The target is a cupin from Betaproteobacteria.

Target sequence: MTTQGFVASHAKDARFERGLRSFFEYRDLGIHEATQGRVAAHVIRAAGGAAFLSQPHLHRTAFQLVYVLKGWIEFEYEGQGVVRLEAGSCVYQPPGIRHQELGHSDNVELFEVVLPGDFKTEEVSSVNP

Starting nanobody, numbered sequentially along the chain: QVQLQESGGGLVQAGGSLRLSCKASGILFSDYLTTWYRQAPGKERELVALIFTDGTTNTVDSVKGRFTISRDNVQNTVYLEMNNLKPEDTAVYYCNAKAPNEPDSYWGQGTQVTVSS

Predicted starting complex, target first:
Amino acid sequence: MTTQGFVASHAKDARFERGLRSFFEYRDLGIHEATQGRVAAHVIRAAGGAAFLSQPHLHRTAFQLVYVLKGWIEFEYEGQGVVRLEAGSCVYQPPGIRHQELGHSDNVELFEVVLPGDFKTEEVSSVNP
Amino acid sequence: QVQLQESGGGLVQAGGSLRLSCKASGILFSDYLTTWYRQAPGKERELVALIFTDGTTNTVDSVKGRFTISRDNVQNTVYLEMNNLKPEDTAVYYCNAKAPNEPDSYWGQGTQVTVSS
């Protein structure tokens, strides 16, 4: 008997893929397919040195969690100031919170879970309106 | 009592260079994320460059390769070296210091940079 939607993803089989202008690579963990798009999860790592400061943005999500596996990353969040996340840190990003990635270490690795698995990202002019 | 004081602004021809300084008292820049912002007339204040506590830096795309942020821990001063200046760089430049994981920050009063064509 098979469990519908069961998936196991092992680091030994990992494949990281780079976006068009991303300084990050993404390892799909199979969650999006297994949940029929209800949830997405990735391991995200730095692909090289930082070339550009990202724009402030927000995500149209119901739930988003980021857990730092290695290194560090700093964000500015609406109403919270600058938050430094290091290995072992976890942040819950509420729906629609404005934020901007300020920078990261060359060795940063993150684990991310998001609901729904397909969501819109909107650029905004500033972290604090 | 914390104070940040910017200096080094002025009038310069397009293609020219300026070096801005931000000197702190009451804090050590090595403990703070230090950021240069700028605000042109009629526009919102925008981030230009930043230097992290560990000395790592980042800049916005529009000034990449032209502006360099640096820090001198002995003089407790952060610099913005601006090269190949363009009229669109005309603005009041502000220094800002944020402690990581703290909501508050400190601001300087600003220094005017004017780039004529």

All complexes here are modeled, so the structures and binding outcomes are predictions, not measurements.

The first candidate is N101G, in CDR3. The binder's Asn101 pairs backbone to backbone with target Val82 and also hydrogen bonds to the backbone of target Arg84. Carrying N101G, the nanobody is probably a far weaker binder than the parent sequence, and no reliable complex emerges. Glycine can still make backbone bonds, but its flexibility may let the loop drift from the target strand.

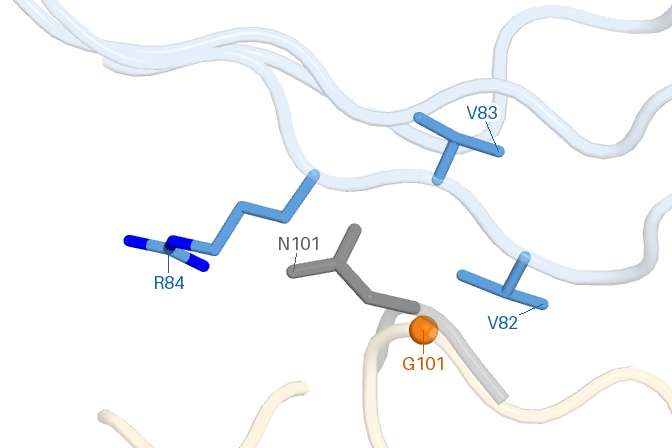
N101G beside target Val82, Val83 and Arg84, with the old side chain gray, the new one orange and the target blue. These views use one predicted model apiece and draw its polar contacts as dashes; only those that persist from model to model count as bonds in the text.

Next is N58D, in CDR2. Asn58 rests against target Leu53 and hydrogen bonds to the backbone of target Leu102. Computationally, this candidate binds much less favorably than the parent, with no dependable placement. Aspartate keeps the size but trades a hydrogen bond donor for a negative charge, which likely suits neither a backbone carbonyl nor the neighboring leucines.

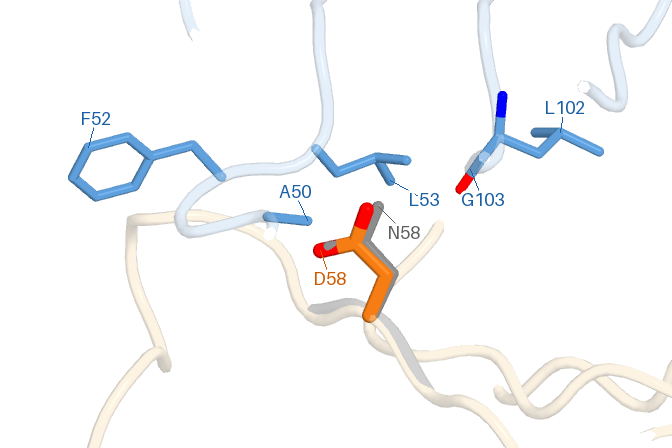
N58D overlaid on the parent pose, near target Phe52, Leu53 and Leu102.

N58V replaces the same asparagine, between target Leu53 and Leu102, with a hydrophobic residue. The prediction is far looser binding, again without a convincing pose. Valine could pack against leucine, but its side chain cannot hydrogen bond. Together with the aspartate result, this suggests that the amide matters.

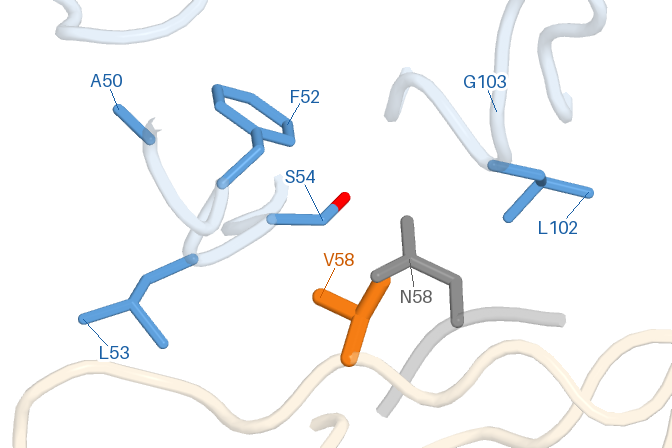
N58V with target Leu53, Leu102 and their neighbors.

Another candidate combines D54N, N58Y and P100M. Besides the Asn58 contacts, it involves Asp54 in CDR2, which grazes target Trp72, and Pro100 in CDR3, which lies against target Arg84. With these three, the nanobody is probably a much weaker binder, and its position is unresolved. Losing Asn58 could be enough, though the effects cannot be separated.

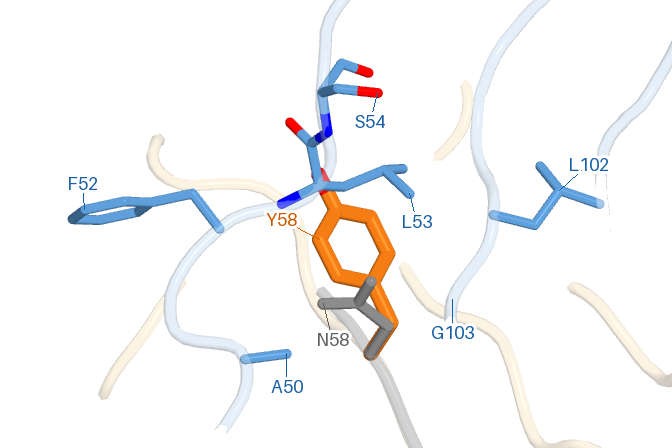
N58Y overlaid on the parent pose, near target Phe52, Leu53 and Leu102.

N101F puts an aromatic ring where the binder's asparagine bonds to the backbones of target Val82 and Arg84. In the model it compares very unfavorably with the parent, yielding no trustworthy complex. Since both glycine and phenylalanine fare badly, a compact polar side chain may be what helps this loop sit against the strand.

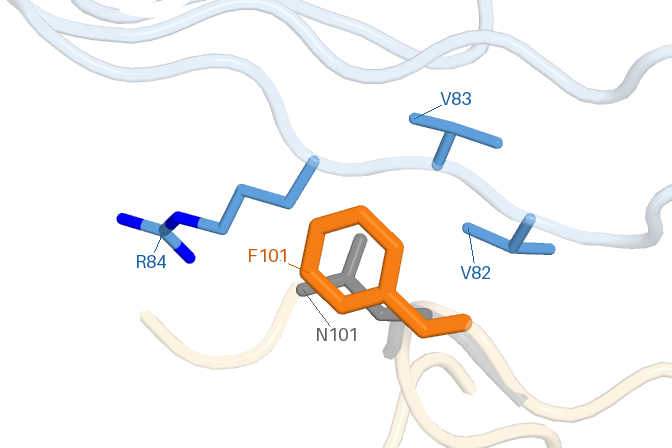
N101F alongside target Val82, Val83 and Arg84.

F52Y, N58S and T59L come together in CDR2. The binder's Phe52 covers target Trp72, Glu74, Leu102 and Gly103, Asn58 bridges target Leu53 and Leu102, and Thr59 pairs with the backbone of target Leu53. Expect far looser binding from this set, which has no well-defined pose. Serine may be too short to replace the Asn58 bond, but either other substitution could contribute.

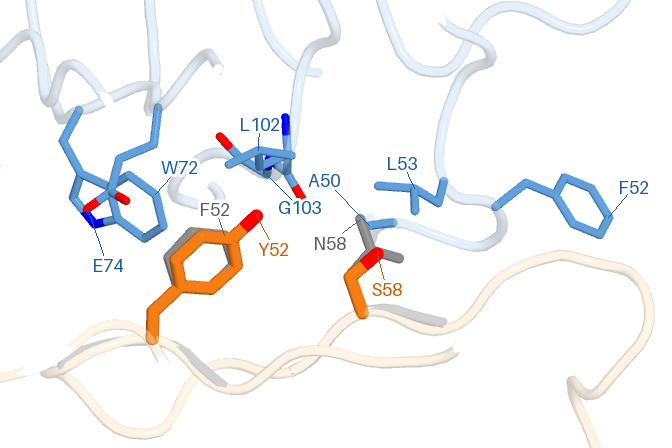
F52Y and N58S overlaid on the parent pose, near target Leu53, Trp72, Glu74 and Leu102.

F52L, on its own, shrinks the binder side chain lying over target Trp72, Glu74, Leu102 and Gly103. Carrying it, the nanobody is probably a stronger binder, and this becomes the parent sequence. Leucine keeps those contacts except Gly103. Elsewhere, binder Leu50 reaches target Leu53, Asp54 forms a salt bridge with target Arg84, and Lys98 meets target Glu76. Asn101 loses its bond to target Arg84, so that bond looks dispensable. The smaller side chain plausibly lets neighboring residues settle closer.

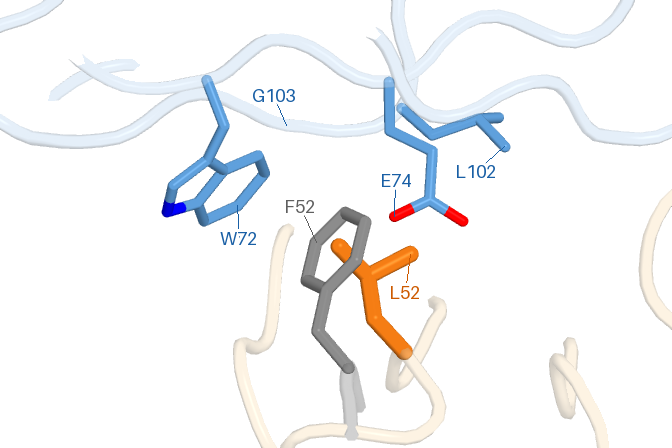
F52L with target Trp72, Glu74, Leu102 and Gly103.

D54Y replaces the aspartate that now forms a salt bridge with target Arg84. The computed binding is much less favorable than the parent's, and the complex is uncertain. Tyrosine removes the charge and adds a large ring near target Trp72, and either could be responsible.

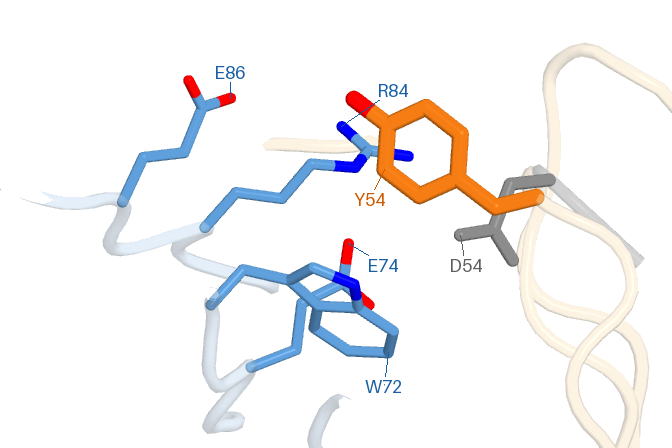
D54Y among target Trp72, Glu74, Arg84 and Glu86.

L50W changes the CDR2 leucine nestled against target Leu53 and Leu102. This one is predicted to be far looser, with no credible docking position. The site is hydrophobic but probably too cramped for an indole ring.

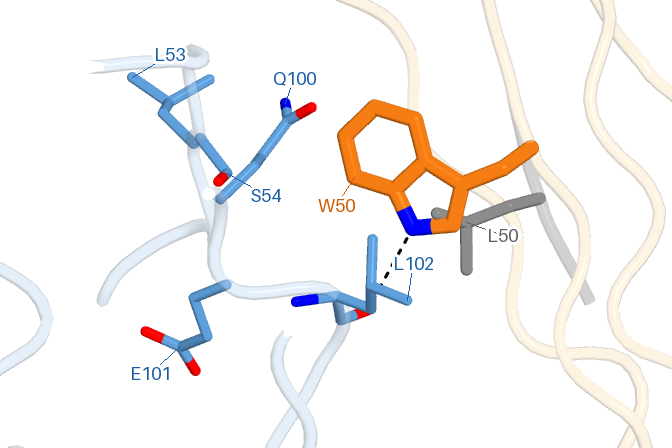
L50W near target Leu53, Gln100 and Leu102.

The next candidate carries L33F, L52I and D54S. Leu33 in CDR1 touches target Val82, Leu52 sits on target Trp72, Glu74 and Leu102, and Asp54 pairs with target Arg84. It is probably a much weaker binder than the parent, and the model cannot place it reliably. Added bulk, altered branching and lost charge are all possible causes, and none is isolated.

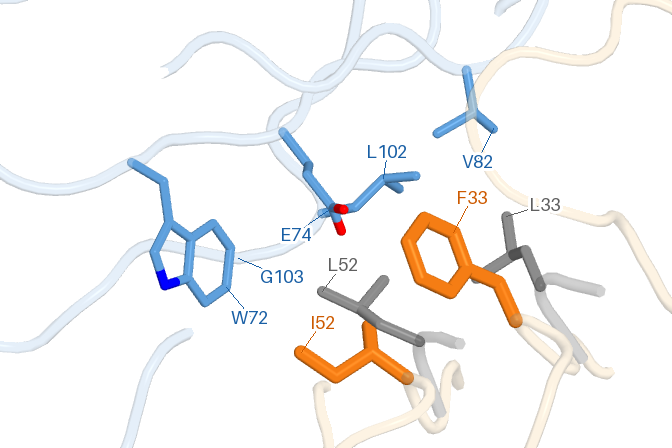
L52I and L33F with target Trp72, Glu74, Val82 and Leu102.

P100Y replaces a CDR3 proline that, in the current parent, only brushes target Val82. Computationally, the candidate binds far more favorably and becomes the parent sequence. Tyr100 lies against target Glu74 and Val82 and hydrogen bonds to Glu74. Binder Ala99 and Glu102 gain backbone bonds to target Val82 and Gln80, respectively, and Leu33 reaches target Leu102. Meanwhile Leu52 leaves target Leu102, and Lys98 loses a salt bridge to target Glu76. The ring likely fills unused surface, while removing proline may free the loop to pair along the strand.

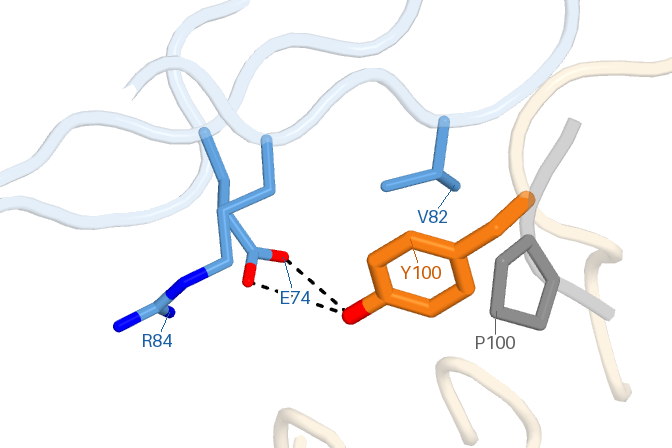
P100Y with target Glu74, Val82 and Arg84.

P103N alters another CDR3 proline, this one against target Gly79. The result is probably indistinguishable from the parent, which is retained. Asparagine keeps that contact and adds target Gln80, without a new hydrogen bond. This edge of the interface seems fairly tolerant.

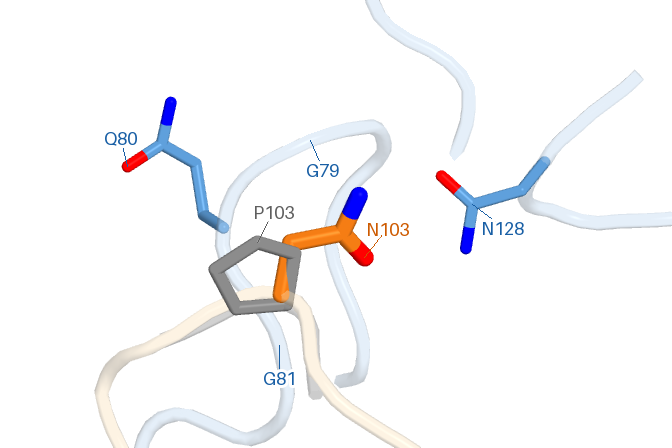
P103N near target Gly79, Gln80, Gly81 and Asn128.

L33I, L50V and P103A arrive together. Leu33 touches target Val82 and Leu102, Leu50 touches target Leu53 and Leu102, and Pro103 touches target Gly79. With all three, the nanobody is probably a stronger binder, and it takes over as the parent sequence. Ile33 and Val50 both give up target Leu102 while keeping their other partners, and Ala103 stays on target Gly79. Lys98 regains its salt bridge to target Glu76, Tyr100 extends to target Arg84, and framework Glu44 packs against target Ser125. The Asp54 salt bridge and Ala99 backbone bond disappear. The compact side chains may allow better seating, but the contacts do not clearly explain the gain or single out one substitution.

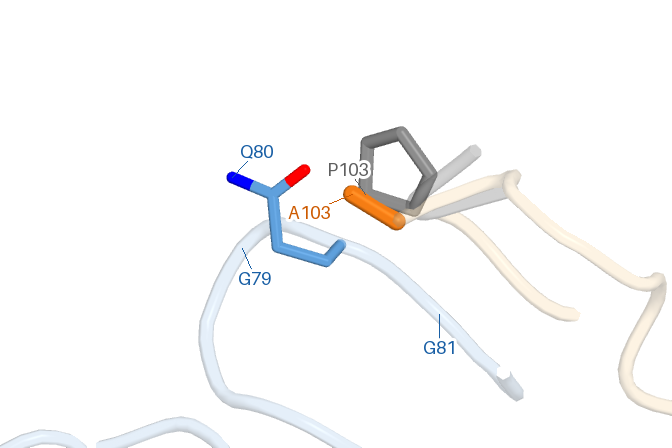
P103A beside target Gly79, Gln80 and Gly81.

K98R changes the CDR3 lysine that lies against target Glu76 and Val82 and forms a salt bridge with Glu76. In the model it binds less favorably than the parent and is not kept. Arginine preserves the salt bridge and the Val82 contact, but packs less against Glu76, and binder Glu102 loses its backbone bond to target Gln80. The bulkier charged group may nudge the loop out of line.

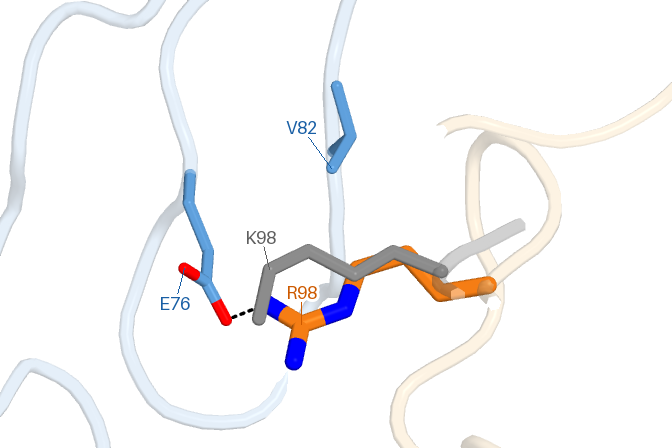
K98R with target Glu76 and Val82.

Then come L52F, N58Y and N101M. Binder Leu52 contacts target Trp72 and Glu74, Asn58 contacts target Leu53 and the Leu102 backbone, and Asn101 pairs with the target Val82 backbone. Expect far looser binding than the parent's, with no settled pose. This undoes a helpful substitution and removes two sensitive asparagines, so any of them could contribute.

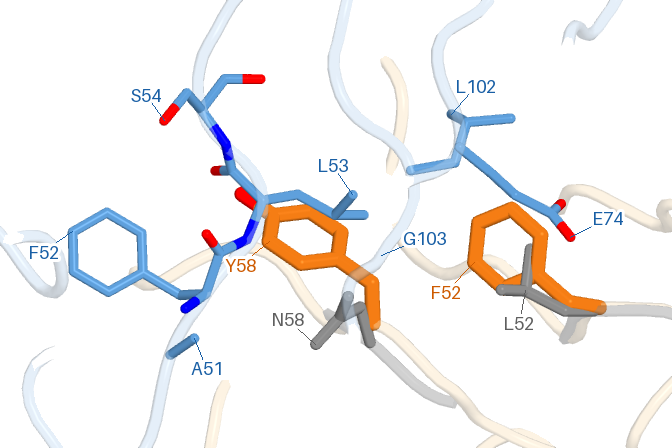
L52F and N58Y overlaid on the parent pose, near target Leu53, Glu74 and Leu102.

The best design overall carries L33I, L50V, F52L, P100Y and P103A. It is predicted to bind far better than the starting nanobody, with a confidently modeled interface.

Its sequence: QVQLQESGGGLVQAGGSLRLSCKASGILFSDYITTWYRQAPGKERELVAVILTDGTTNTVDSVKGRFTISRDNVQNTVYLEMNNLKPEDTAVYYCNAKAYNEADSYWGQGTQVTVSS

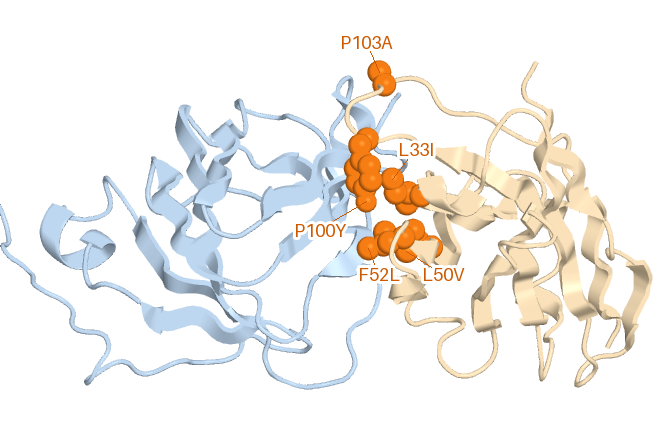
The whole final complex, with the target pale blue, the binder pale orange and the side chains that differ from the start as orange spheres.

The predictions favor a binder that grips two neighboring regions. Along target Gly79 to Arg84, CDR3 pairs with the backbone through Asn101 and Glu102. Tyrosine at binder position 100 gives the largest gain, offering a ring for target Val82 and Arg84 and a hydrogen bond for target Glu74. Lysine suits target Glu76 better than arginine, while position 103 accepts proline, asparagine or alanine.

Around target Leu53, the models favor binder Leu47, Val50 and Val60 for packing, Thr59 for backbone pairing, and Asn58 for its bond to the target Leu102 backbone. Modest aliphatic side chains also suit binder position 52, over target Trp72, and position 33, against target Val82. The predictions argue against replacing Asn58 or Asn101, or putting large aromatic rings at binder positions 50 and 54.